# Binding a strand edge and a helix on an ACT domain

How do you grip a surface that is part backbone, part grease and part charge? Our target, an ACT domain-containing protein, offers a strand whose backbone can form hydrogen bonds and, beside it, a helix bearing both nonpolar and charged side chains. A binder has to satisfy the polar groups while fitting around the nonpolar ones. All the structures and binding effects we discuss come from prediction, not experiment.

The target sequence: MAIAHLEVVARSTPELLERICRVLRHRGATLEHLVFSTADERVRIELSARLRGDPDLMVRQLERLPDVETVCRFNTS

The starting design, a 69-residue minibinder: MVEIEFEGEFLEEEVKELKEELKKNPEDKWDIVIKFINRIMKEFGDNYDILLRISPNFKHIEIRVKPKQ

Structure prediction before any mutation:
Amino acid sequence: MAIAHLEVVARSTPELLERICRVLRHRGATLEHLVFSTADERVRIELSARLRGDPDLMVRQLERLPDVETVCRFNTS
Amino acid sequence: MVEIEFEGEFLEEEVKELKEELKKNPEDKWDIVIKFINRIMKEFGDNYDILLRISPNFKHIEIRVKPKQ
């Protein structure tokens, strides 16, 4: 298992976080950390999730969600 | 034993309910928090900026709700 660290930037809608969590469940990912913040009609979500599969498949699925503008993986030390 | 730090004008009862639900159903903690965020965004997201931060070990939750500028 590995930990993936993601930043998601999206237009602000009430259902956004629920849709993100459905993708995580579909990929067998377990949340470990979450920062959710809003500004300028955007939502920024920083998350860490533990998963067995390929994190890049999860990123691609997240990128296809409505209202999502960017998804970035980032390094942790 | 989750500590919740809240800053805002009016969500004290909702935060109290969040604390109680997390105590009753710790195995559902992420679902509980996600539903809480969705509810707050639906009710207040148009006029308020919201920050929610959950520590990696789920021991601390920071919630800030402030009017948009």

In the model, the binder's second strand pairs with the backbone of target L34, F36 and T38. Its second helix covers target L17, C21 and F36, and binder D31 forms a salt bridge with target R25. Each variant is compared with the parent sequence, meaning the best design so far.

## W30H

Replacing the binder's helical W30 with histidine gives a large predicted loss. Tryptophan lies against target L31 through L34 and hydrogen-bonds to the L31 backbone, whereas histidine keeps only the packing on L31. Binder D49 also loses its hydrogen bond to target T38. The smaller, more polar ring probably covers this patch poorly.

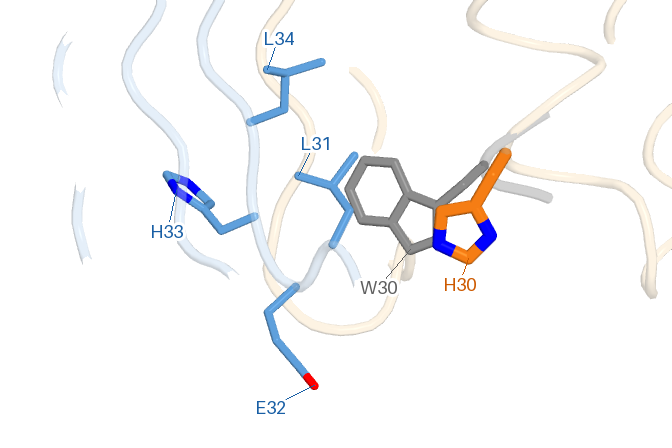
W30H beside target L31, E32, H33 and L34, with the old side chain gray, the new one orange and target residues blue. Only one of the repeated predictions is pictured each time, with dashes for its possible hydrogen bonds; the text counts only contacts that most of the models share.

## M41I

Further along the helix, M41I is computed to be about neutral. Methionine rests on target F36 and T38, while isoleucine rests on P14 and F36. One nonpolar side chain seems able to stand in for another, and we keep the parent sequence.

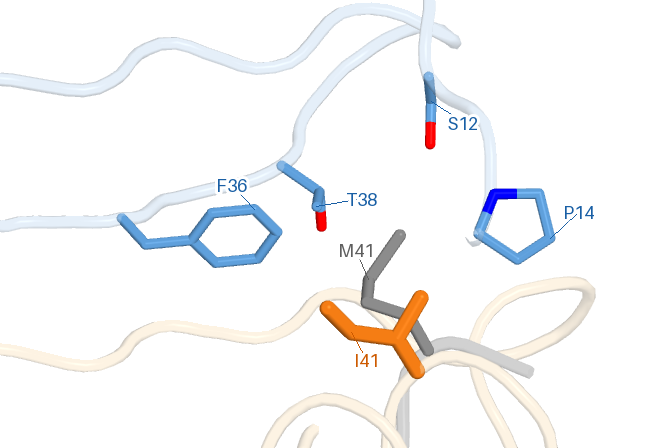
M41I with target S12, P14, F36 and T38.

## Y48Q

On the binder's strand, Y48Q is expected to make little difference. Tyrosine only grazes target T38, and so does glutamine. There is presumably little interaction here to lose.

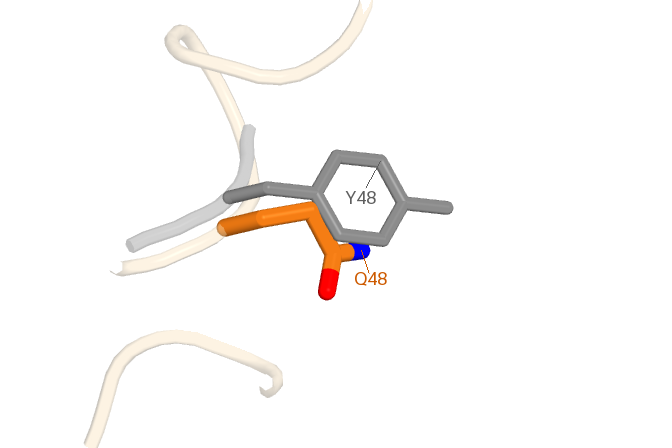
Y48Q, with no target residue near enough to draw.

## R53F

The R53F variant is about level with the parent sequence by the score. Arginine at this strand position lies against target V35, and phenylalanine reaches H33 as well. The extra contact brings no predicted advantage, so arginine stays.

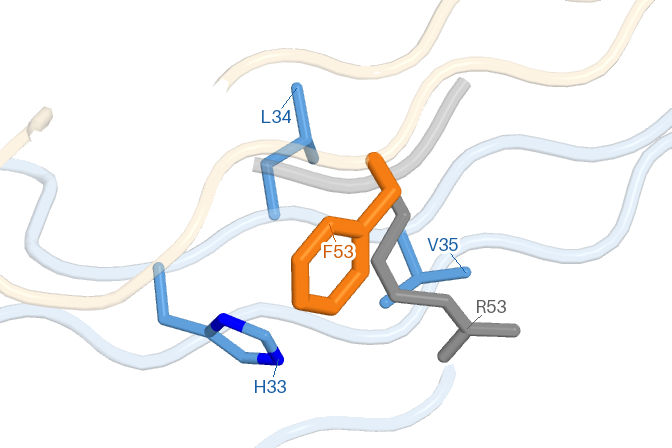
R53F with target H33, L34 and V35.

## P56K

In the loop after the strand, P56K is expected neither to help nor to hurt. Proline leans on target H33, while lysine merely brushes E32 and H33. You might hope for a salt bridge with that glutamate, but none appears.

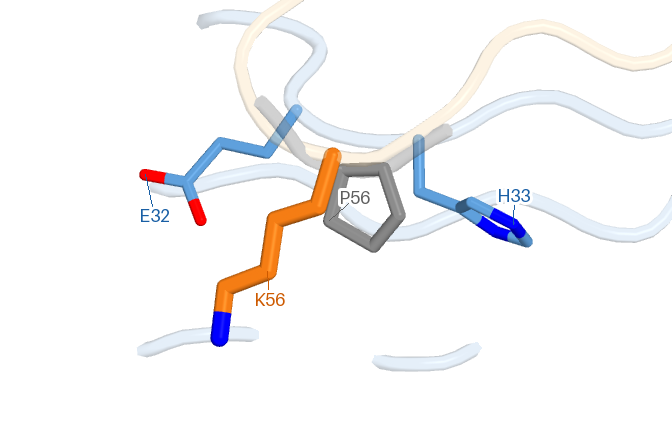
P56K with target E32 and H33.

## W30Y

With tyrosine at binder position 30, predicted binding is essentially unchanged. Like histidine, it packs only on target L31 and loses the backbone hydrogen bond, so that bond appears dispensable. This time, though, binder D49 keeps its bond to target T38. A larger aromatic ring may be what matters, although the residue's own contacts don't distinguish tyrosine from histidine. We keep tryptophan.

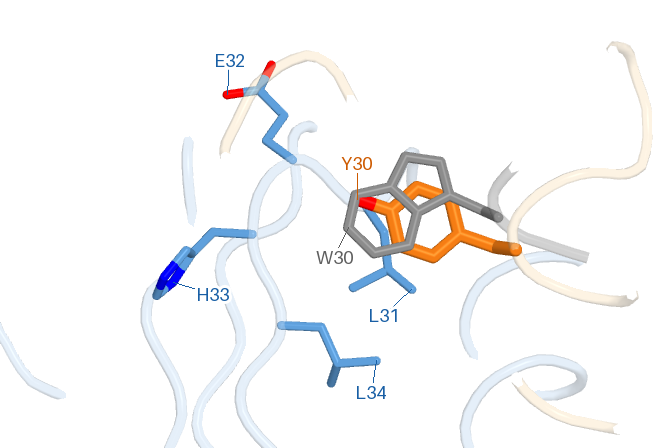
W30Y with target L31, E32, H33 and L34.

## K42R

Exchanging positive charges on the helix, K42R, yields no predicted gain or loss to speak of. Lysine just skims target P14, and arginine makes no lasting contact. This position seems peripheral.

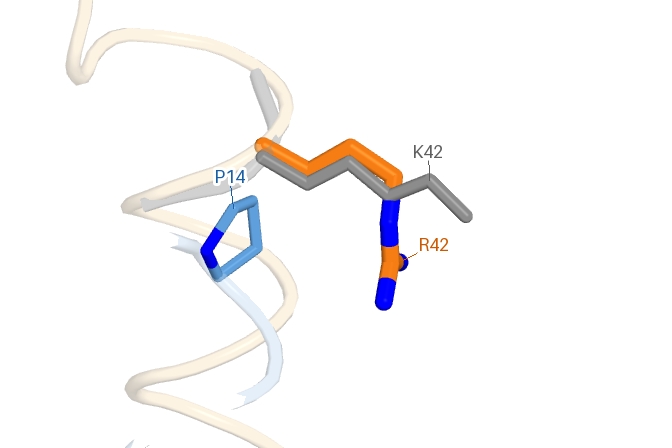
K42R with target P14.

## W30S

The W30S variant is expected to be a much weaker binder. Serine scarcely reaches target L31, giving up tryptophan's packing and hydrogen bond. As with histidine, the bond from binder D49 to target T38 disappears too. Together, the substitutions at position 30 suggest a need for aromatic bulk.

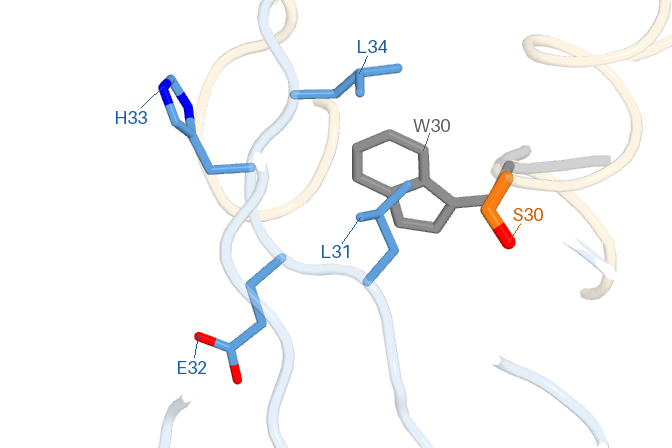
W30S with target L31, E32, H33 and L34.

## N38S

On the binder's helix, N38S is computed to be favorable. Asparagine hydrogen-bonds to target E18; serine instead bonds to the backbone of target P14 and sits against E18. Nearby packing shifts too: binder I34 gains target E18 and binder L52 gains F36, while binder I37 and I54 lose contact with target L17 and L34, respectively.

Neutral variants show several of those shifts, which points to serine itself. A short hydroxyl side chain may fit closely here while anchoring to the target backbone. N38S joins the parent sequence.

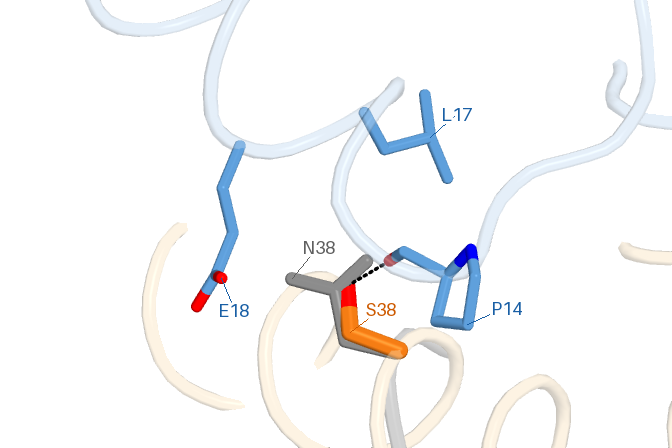
N38S with target P14, L17 and E18.

## L51K

Back on the strand, L51K leaves predicted binding about where it is. Leucine makes only glancing contact with target V35, F36 and S37. Lysine settles against S37, apparently to little effect, and we don't keep it.

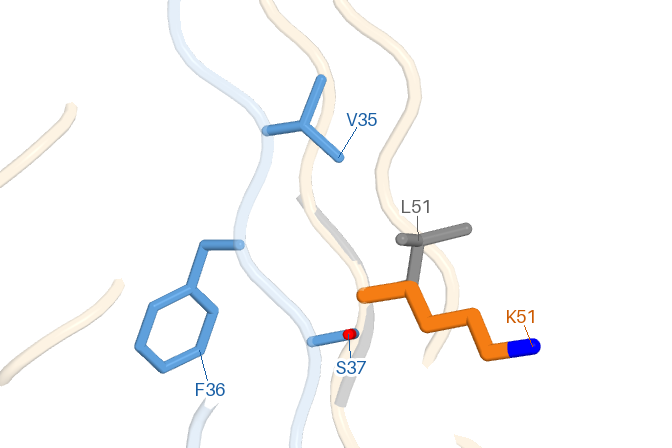
L51K with target V35, F36 and S37.

## L51Y

At the same position, L51Y is expected to help. Tyrosine turns leucine's glancing contact into packing on target V35. Aromatic rings often lie well across neighboring strands, and this one plausibly covers nonpolar surface that leucine and lysine leave exposed. The parent sequence now carries N38S+L51Y.

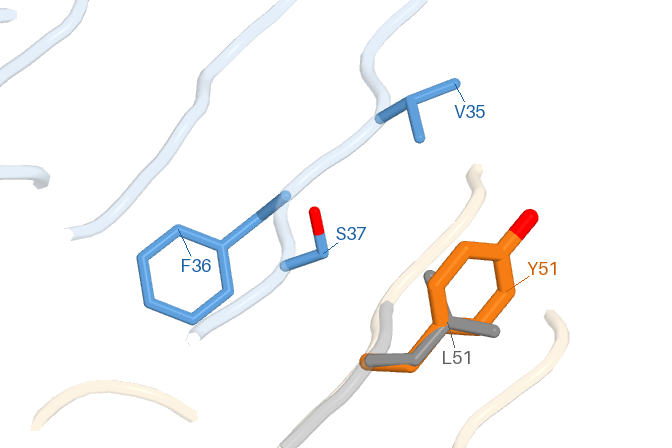
L51Y with target V35, F36 and S37.

## I54L

Moving a single methyl group, in I54L, is computed to be strongly unfavorable. Both residues pair with the backbone of target L34 and pack on its side chain, so the contacts don't explain the result. Isoleucine's branch near the backbone generally suits strands, and its shape may fit better between the two proteins.

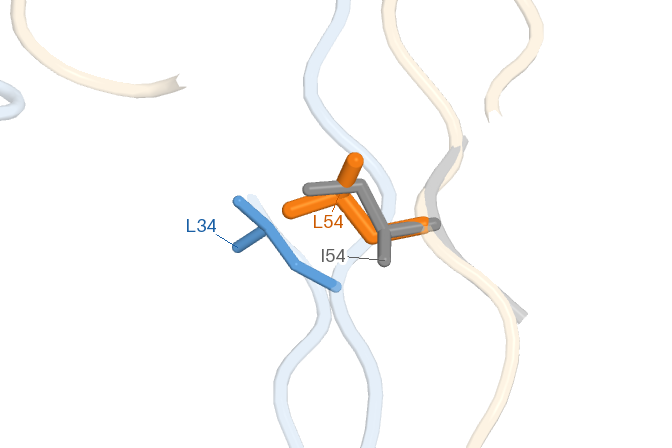
I54L with target L34.

## M41Q

The M41Q variant is expected to bind about as well as the parent sequence. Methionine now touches target P14, F36 and T38. Glutamine keeps P14 and trades the others for hydrogen bonds to target S12 and the T13 backbone. Binder W30 also loses its bond to target L31. The new polar interactions may simply offset what is lost, and methionine stays.

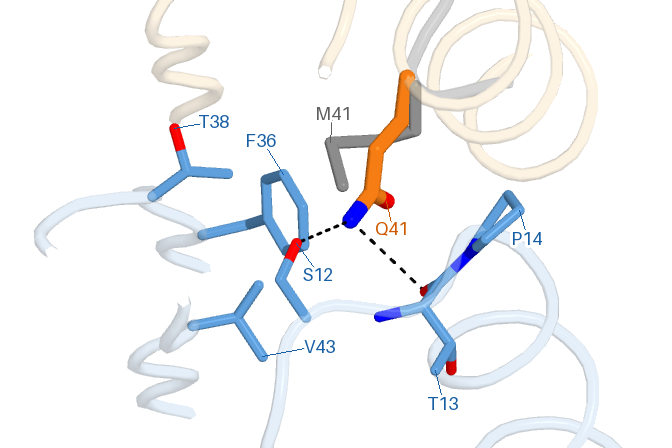
M41Q with target S12, T13, P14, F36, T38 and V43.

## Y51V

Y51V is inferior to the parent sequence by the score. Valine gives up tyrosine's packing on target V35 and only grazes F36 and S37. Although valine is a good strand former, it seems too short for this job, which fits the idea that covering V35 matters.

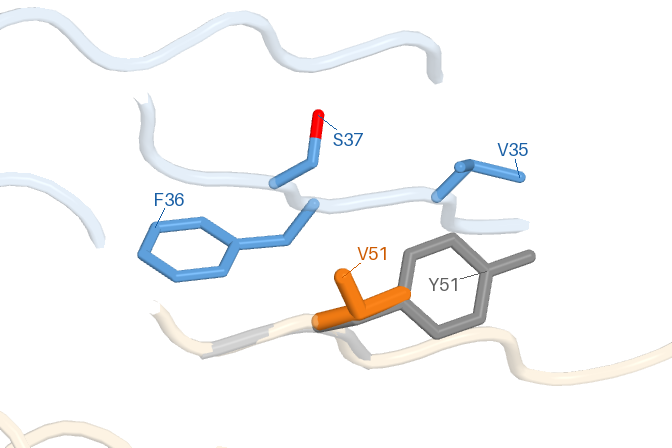
Y51V with target V35, F36 and S37.

## L52W

Enlarging the next strand residue, L52W, is expected to hurt badly. Both leucine and tryptophan pair with the backbone of target F36 and pack on its ring, so again the contacts offer no explanation. One possibility is that tryptophan crowds the space where the binder's strand and helix meet the target.

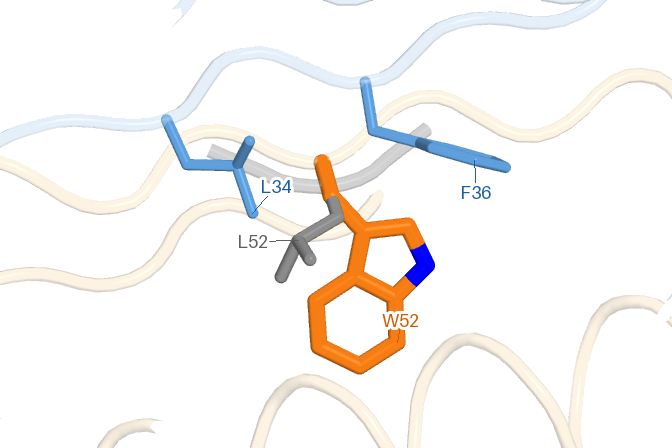
L52W with target L34 and F36.

## S38M

Lengthening the helix residue at position 38, S38M, brings a predicted loss. Methionine packs on target L17 and E18 but cannot make serine's hydrogen bond to the P14 backbone. Binder I34 also loses contact with target E18, and binder M41 with P14. Taken with asparagine, this suggests a spot best suited to a small hydrogen-bond donor. Serine stays.

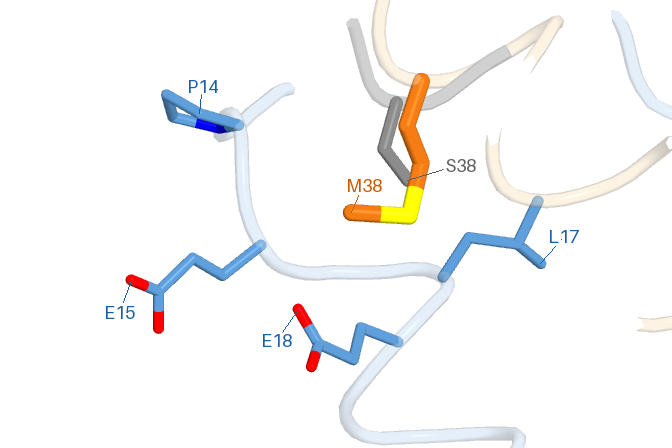
S38M with target P14, E15, L17 and E18.

## What this target wants from a binder

The best design is N38S+L51Y. It is expected to be a stronger binder than the starting design, and its interface is modelled with confidence.

Its sequence: MVEIEFEGEFLEEEVKELKEELKKNPEDKWDIVIKFISRIMKEFGDNYDIYLRISPNFKHIEIRVKPKQ

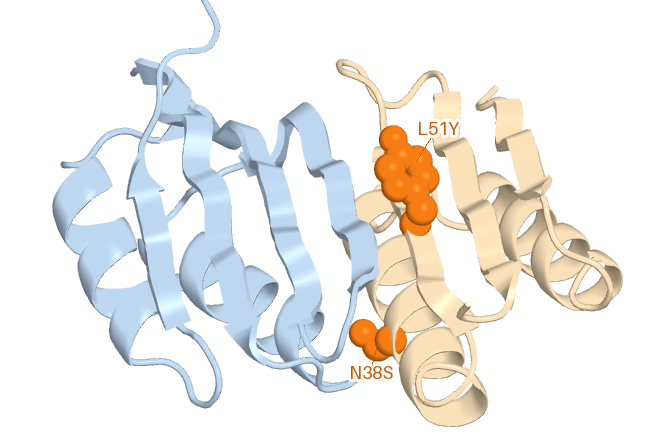
The final complex, with the target pale blue, the binder pale orange and the side chains that differ from the start as orange spheres.

The predictions favor a paired strand backed by a closely fitting helix. Binder I50, L52 and I54 hydrogen-bond to the backbone of target T38, F36 and L34. On that strand, the preferred side chains are tyrosine at 51 to cover target V35, leucine at 52 and isoleucine at 54.

On the helix, the predictions favor a large aromatic at binder position 30, either tryptophan or tyrosine, and serine at 38 to reach the target's P14 backbone. Binder I34 and I37 supply nonpolar packing, D31 pairs with target R25 and D49 bonds to target T38, although these four are never varied. Positions 41, 42, 48, 53 and 56 tolerate the changes tried, with no predicted gain.

By these predictions, the choices to avoid are histidine or serine at binder position 30, methionine at 38, valine at 51, tryptophan at 52 and leucine at 54. At 52 and 54, keeping the same contacts is not enough, and the exact shape of the side chain appears to matter.